A binder for this site on cytochrome P460 from Jannaschia had to meet two kinds of chemistry at once: nonpolar side chains that can be shielded from water, and nearby charges and loop backbone that need polar partners if they are buried.

Target sequence: MRRLSMPALAAVLFSFPVSAQEAPTCALPADRYDMTAEQIDAMYDCMSDYMIQGYQAEGDEIAMAYRGWTQASIRPAVAGVHGERFLNTFVNDVGAEQYLRFEEGDFEMPVGSILAKEMIGIRDNGDARRAPLLIMTKVDDAPETDGWRYSGVQPTGQALRVSQSFCHDCHVNFDASDSMGYPVEEVRAPN

Starting minibinder, 84 residues: GLEEALAKLRKASDKILELMKPYVLVINADDEDDLTPEQIRKKLIDLLEKAGDIKEFYVKMVAKALEDVRERNREAGGSDDDDQ

Here is the predicted structure of the unmutated complex.
């Protein structure tokens, strides 16, 4: 009978790269309103890992999950509010069917819907910088805000503490979309 | 309205300004992550002073956030004097 050879025990050091939180230099090649789609994609690629590492730094559940949700924007785009930052919206499975219709009317989002909005700001020197992750969660126990609970995660991973009425007093102006802002039309994801 | 909010900002304690940082970050903070109370005050004043016809709802939101923070601080018993 032939001897079965045992494979040598090799101690495989499985080293995952430890991401040091270094701030990349992500210069914008043009004014925020004059950037091409390719330039915006390159800016986001430069910032993307740095942003998520920051949001996840304190283990926030939504920060850990939202990049696996449906992206409602095909790329970041500047909107008129939230400091004229680049905005990029993700929606969880509960909310995706309704949200991705980009419908106006008297509908309500399902309870359990979550929107996560990434923001990229611009420094005075023209470099991109992180801004907070903004979150809207549809719940069944917030009638004073039409069922919306507002939250956020700072770029450092700490909770963003603002009052519900501060957020909703502006968002109530989007009453044709259940108090939600949609991405600008040119970046809306196909249904 | 605006004059009252500006007067409150000029008199607000550093404690209130630190509590305002999240509101600044939501509205109009493209600056450093580590804003000092002095930088928070400057950004809030600049926002309120730029509140022309185009962006007046930002002024209303900042003034409302300042009142909310001052009320929460007053209810927690943290402010001795916020009118300086």
């Amino acid at each position: 009978m032939r001897r079965l050879s045992m494979p040598a025990l090799a101690a495989v050091l499985f080293s995952f790269p430890v991401s040091a939180q270094e701030a990349p230099t992500c210069a914008l090649p043009a004014d925020r309103y004059d950037m091409t789609a390719e330039q915006i994609d390159a800016m986001y690629d430069c910032m993307s890992d740095y942003m998520i590492q920051g949001y996840q730094a304190e283990g926030d559940e939504i920060a850990m999950a939202y990049r696996g949700w449906t992206q409602a924007s095909i790329r970041p785009a500047v909107a008129g509010v939230h400091g004229e930052r680049f905005l990029n919206t993700f929606v969880n499975d509960v909310g995706a069917e309704q949200y991705l219709r980009f419908e106006e009317g008297d509908f309500e989002m399902p309870v359990g819907s979550i929107l996560a909005k990434e923001m990229i700001g611009i420094r005075d020197n023209g470099d991109a910088r992180r801004a907070p992750l903004l979150i809207m969660t549809k719940v069944d126990d917030a009638p004073e805000t039409d069922g919306w609970r507002y939250s956020g995660v700072q770029p450092t991973g700490q909770a963003l503490r603002v009052s519900q009425s501060f957020c909703h007093d502006c968002h109530v102006n989007f009453d044709a979309s259940d108090s939600m802002g949609y991405p600008v039309e040119e970046v809306r994801a196909p249904n | 309205g605006l004059e009252e909010a500006l007067a409150k900002l000029r008199k607000a304690s550093d404690k209130i300004l630190e509590l305002m940082k999240p509101y600044v970050l939501v509205i109009n903070a493209d600056d450093e992550d580590d804003l000092t109370p002095e930088q928070i005050r400057k950004k809030l004043i600049d926002l309120l002073e730029k509140a022309g016809d185009i962006k007046e709802f930002y002024v209303k939101m900042v003034a409302k956030a300042l009142e909310d923070v001052r009320e929460r601080n007053r209810e927690a018993g943290g402010s001795d004097d916020d009118d300086q």

All structures and effects on binding were computed with a model, not measured. In the starting design, binder residues of helix 2 lay against target Leu160, Val162 and Phe166, the acidic loop after them faced target arginines, and helix 4 reached from target Glu84 to the helix bearing Phe166. Each mutant was made from the running best, initially this design, and compared with it.

Lys55Arg, in binder helix 4, was strongly disfavored by the calculation. Lys55 had formed a salt bridge with target Glu84, and the mutant could not be placed reliably on the target. Because arginine keeps the positive charge, the size or geometry of its guanidinium group may have been the difficulty.

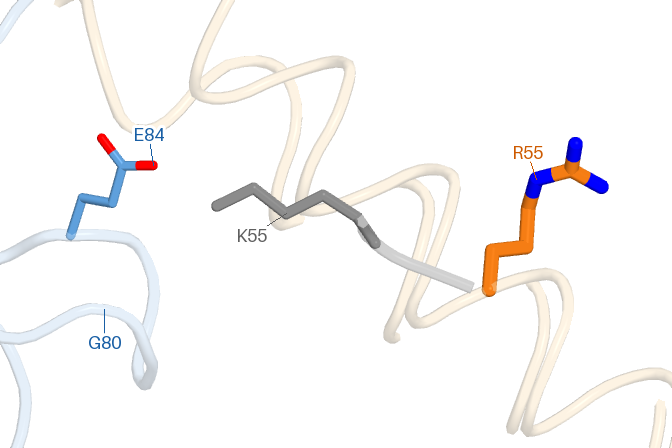
Binder Lys55Arg overlaid on the earlier pose near target Gly80 and Glu84, with the old side chain gray, the new one orange and target residues blue. Here and below, any dashes link polar atoms that lie close in one sampled model; the description keeps to bonds found in a majority of the models.

Glu32Asn made the design much less likely to bind, by the model. The loop glutamate had formed salt bridges with target Arg123 and Arg129. No dependable complex emerged for the mutant, plausibly because a shorter, neutral amide could not balance those positive charges.

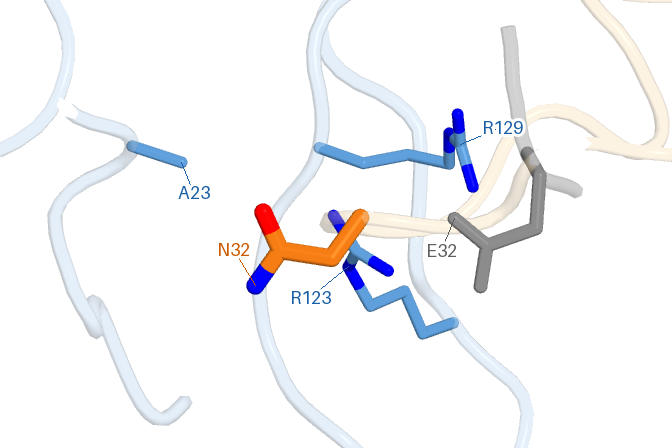
Binder Glu32Asn overlaid on the earlier pose, with target Arg123 and Arg129.

Asp30Glu, in the same loop, was heavily disfavored. Asp30 had only grazed target Arg32, Ile122, Arg123 and Arg129, yet adding a methylene group at constant charge left the binding mode uncertain. Those light contacts did not explain so large an effect.

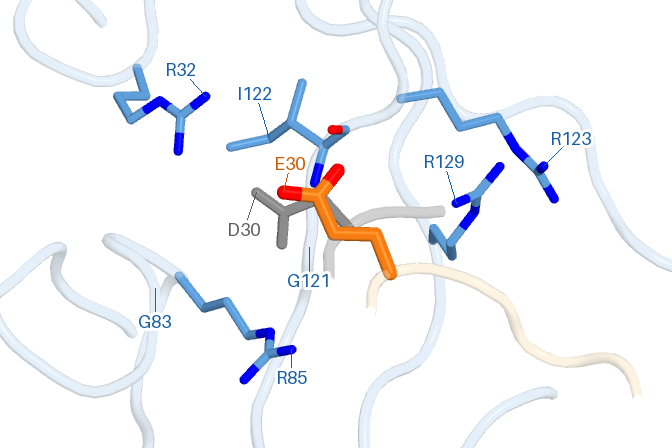
Binder Asp30Glu with target Arg32, Ile122, Arg123 and Arg129.

Asp30Trp sharply lowered the modelled likelihood of binding. It replaced a small acid near the target arginines with a bulky aromatic ring, and the model settled on no clear arrangement. Together with the glutamate result, this suggested that the loop depended on aspartate's short side chain, since charge alone had not sufficed.

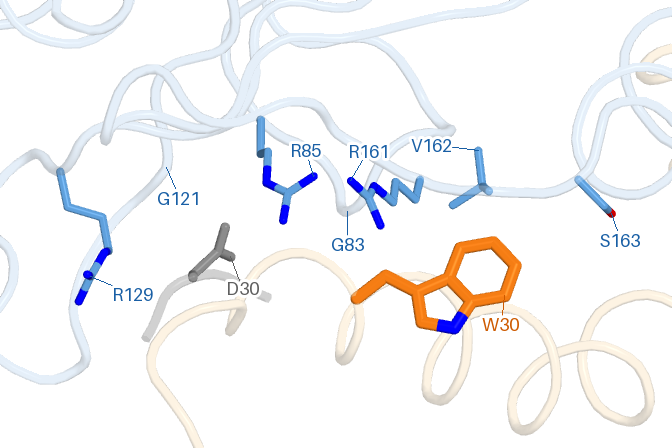
Binder Asp30Trp overlaid on the earlier pose, with target residues including Arg85 and Arg129.

With Asp31Asn, predicted binding became far less likely. Asp31 had made a backbone hydrogen bond to target Arg129, which asparagine could in principle retain, so that contact did not account for the loss of a reliable complex. The negative charge may have helped attract the basic patch or shape the binder loop.

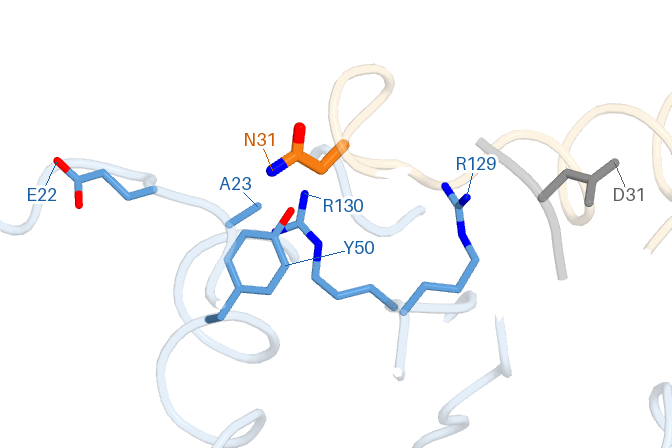
Binder Asp31Asn overlaid on the earlier pose, with target residues including Arg129 and Arg130.

Phe57Gln, in helix 4, was disfavored by a wide margin. The ring had rested against target Val81 and Cys170, whereas the mutant's position on the target was unresolved. A flexible, polar amide was probably a poor replacement on that nonpolar surface.

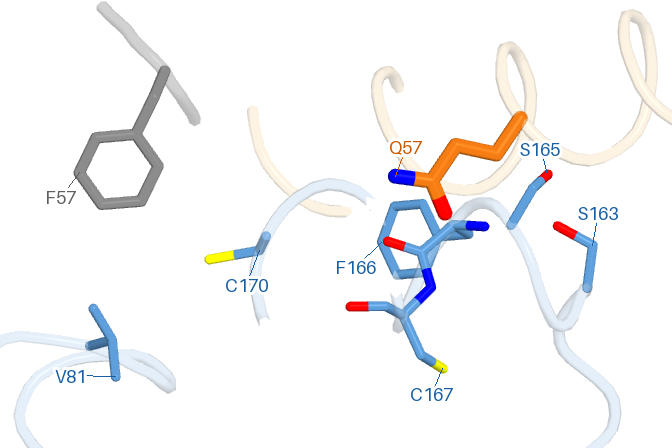
Binder Phe57Gln overlaid on the earlier pose, with target residues including Val81 and Cys170.

Leu25Asn left the design much less likely to bind in the calculation. This helix 2 leucine had nestled against target Pro132, Gln154 and Leu160 while its backbone hydrogen-bonded to target Arg85. The mutant gave no trustworthy placement, perhaps because asparagine offers less nonpolar surface and is costly to remove from water.

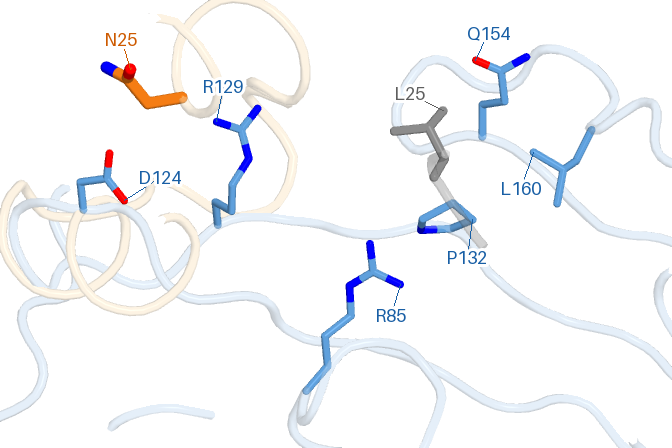
Binder Leu25Asn overlaid on the earlier pose, with target Arg85, Pro132, Gln154 and Leu160.

Ala65Gln was strongly disfavored by the model. The alanine methyl group in helix 4 had sat directly against target Phe166. Such a close approach probably left little room for a longer, polar side chain, although the mutant complex was too uncertain to show a clash.

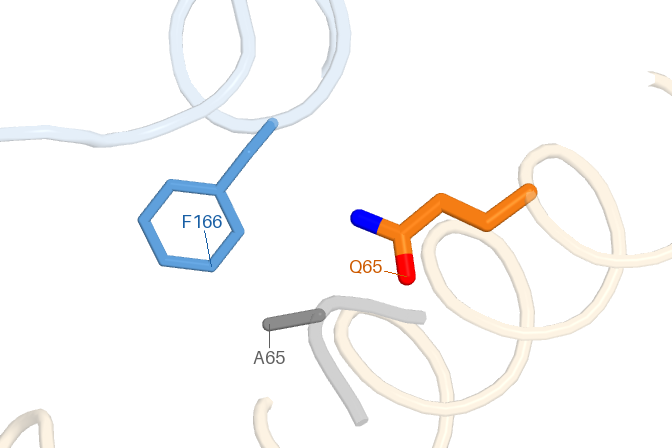
Binder Ala65Gln overlaid on the earlier pose, with target Phe166.

For Pro22Tyr, the computed likelihood of binding fell steeply. Pro22, in helix 2, had lain against target Leu160 and Arg161, and no well-defined complex was obtained with tyrosine. Either the compact fit of proline or its restraint on the backbone may have mattered.

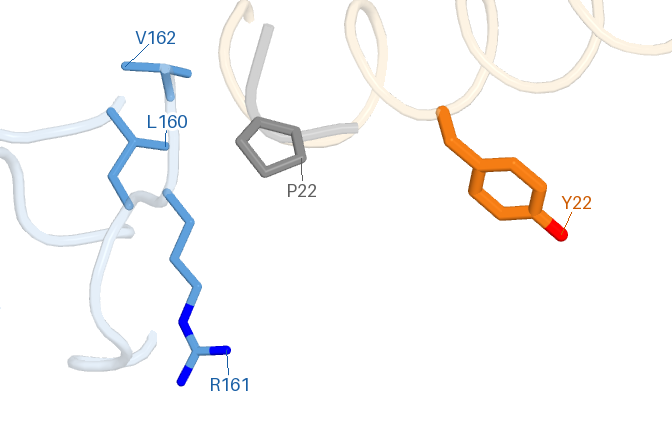
Binder Pro22Tyr overlaid on the earlier pose, with target Leu160, Arg161 and Val162.

Tyr23Leu was greatly disfavored by the calculation. Tyr23 had covered target Val162 and Phe166 and hydrogen-bonded to the backbone of target Ser163. Leucine kept the hydrophobic character but yielded no secure placement, suggesting a need for the broad aromatic ring, its hydroxyl or both. The starting design was still the running best.

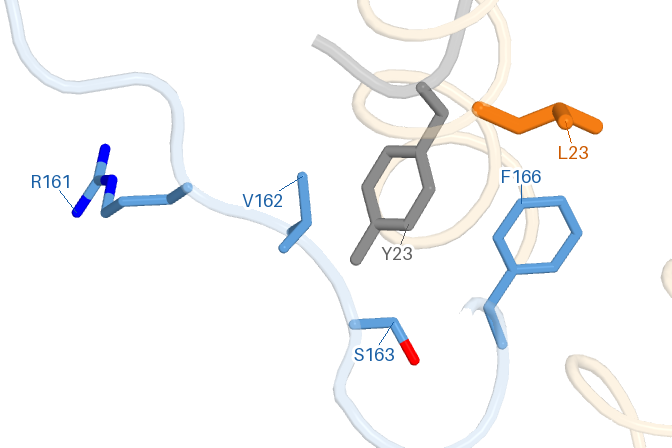
Binder Tyr23Leu with target Arg161, Val162, Ser163 and Phe166.

Asp33Val was favored by the calculation and became the running best. The loop aspartate had formed salt bridges with target Arg129 and Arg130 and leaned on target Pro155, whereas valine merely brushed target Gln154. Binder Glu32 also lost its salt bridge to target Arg123. These losses did not explain the gain, although a branched, uncharged residue might have altered the loop's conformation or eased its desolvation.

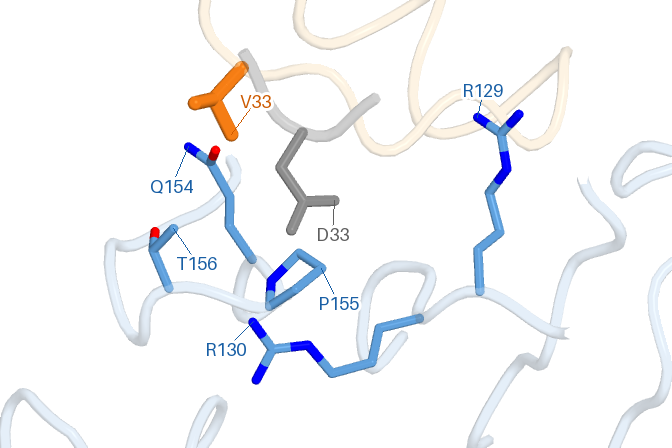
Binder Asp33Val with target Arg129, Arg130, Gln154 and Pro155.

Asp68His, in helix 4, made binding less likely by the model and was not kept. Histidine preserved the aspartate's hydrogen bond and packing with target Ser163 and added a hydrogen bond to target Ser165. However, binder Lys64 lost both its hydrogen bond and its packing with Ser165, so the new contact may have displaced a more useful one.

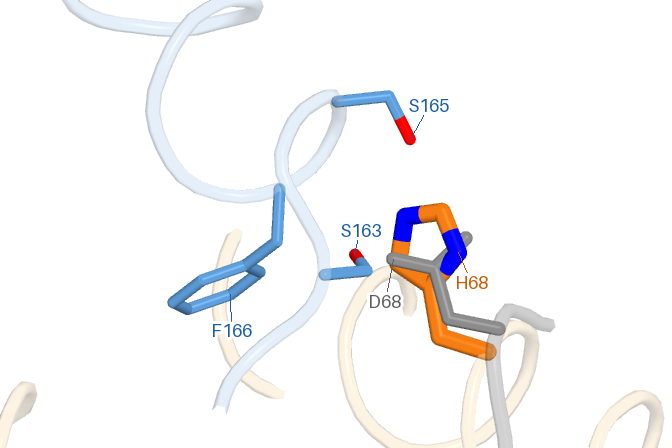
Binder Asp68His with target Ser163, Ser165 and Phe166.

Ile54Lys made the design more likely to bind, by the model, and joined Asp33Val in the running best. The loop isoleucine had scarcely reached target Glu84, whereas the longer, positively charged lysine formed a salt bridge with it. That pairing apparently outweighed losses elsewhere: the backbone hydrogen bond between binder Ile27 and target Gly83, the contact of binder Phe57 with target Cys170, and the salt bridge between binder Lys64 and target Asp169.

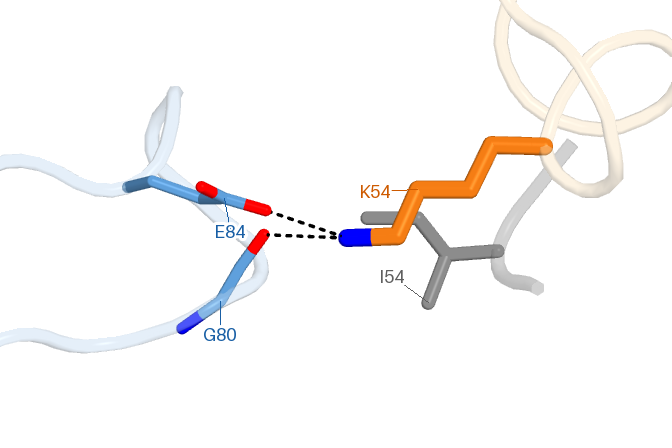
Binder Ile54Lys with target Gly80 and Glu84.

Asn28Gly, just after helix 2, was favored and was carried forward. Asparagine had lightly touched target Gly83 and Arg85, and glycine made similarly faint contact with these and target His82. The larger changes involved its neighbors. Binder Val26 switched its backbone hydrogen bond from target Arg85 to His82 and gained contact with target Val162, while binder Ile27 recovered its backbone hydrogen bond with target Gly83. Glycine's wider range of backbone angles may have let this segment settle against the target loop.

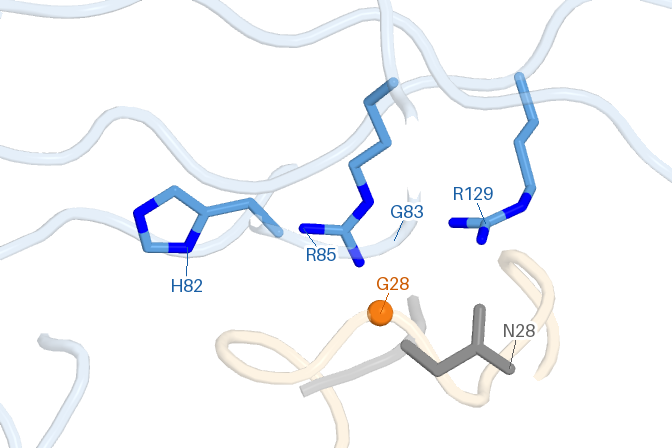
Binder Asn28Gly with target His82, Gly83, Arg85 and Arg129.

Tyr23Trp left the predicted likelihood of binding about the same, and tyrosine was retained. Tryptophan kept the contacts with target Val162 and Phe166 and lay against target Ser163 without the hydrogen bond, while binder Pro22 lost its packing against target Arg161. Set beside Tyr23Leu, which was made in an earlier background, this suggested that aromatic surface mattered more than the hydroxyl.

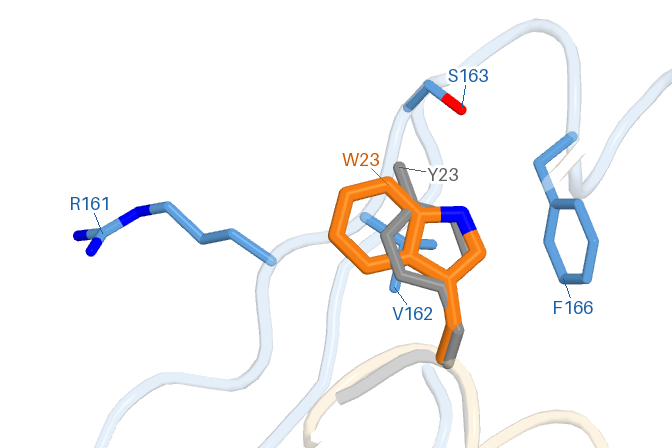
Binder Tyr23Trp with target Arg161, Val162, Ser163 and Phe166.

Met61Glu was neither clearly favored nor disfavored, so the running best stood. The helix 4 methionine had pressed against target Phe166, which glutamate only skimmed. This contact seemed dispensable, perhaps because other binder residues still surrounded the ring and the carboxylate could remain in water.

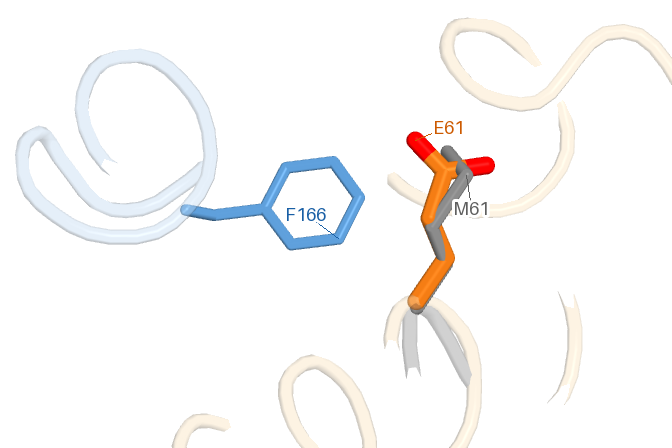
Binder Met61Glu with target Phe166.

The best design overall carried Asp33Val/Ile54Lys/Asn28Gly. The calculation favored it strongly over the start, and its interface was predicted with confidence.

Final sequence: GLEEALAKLRKASDKILELMKPYVLVIGADDEVDLTPEQIRKKLIDLLEKAGDKKEFYVKMVAKALEDVRERNREAGGSDDDDQ

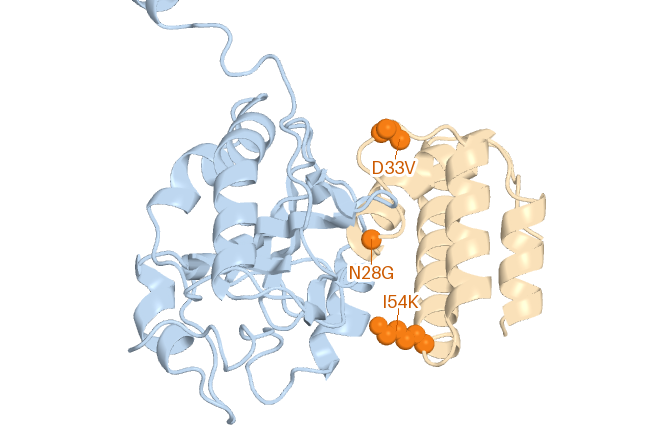
The whole final complex, with the target pale blue, the binder pale orange and side chains that differ from the start as orange spheres.

Taken together, the predictions favored a binder that covered target Leu160, Val162 and Phe166 with closely fitted nonpolar groups. On the binder, these were Leu25, Val26, Ile27, an aromatic residue at position 23 and a small Ala65, flanked by the compact Pro22. Binder residues 25 to 27 also made backbone hydrogen bonds to target Arg85, His82 and Gly83, with glycine preferred to asparagine at the adjoining position 28.

Around this core, the model favored binder Lys54 opposite target Glu84 and the acidic Asp30, Asp31 and Glu32 beside target Arg123 and Arg129, but valine over aspartate at binder position 33. Binder Lys64 and Asp68 supplied hydrogen bonds to target Ser165 and Ser163, and binder position 61 tolerated a charge. The binder changes to avoid, by these predictions, were polar amides at positions 25, 57 and 65, larger residues at 22, 30 and 68, leucine at 23, and loss of charge at 31 or 32. Even Lys55Arg and Asp30Glu were strongly disfavored in the starting design, so preserving a charge did not guarantee preserving the predicted fit.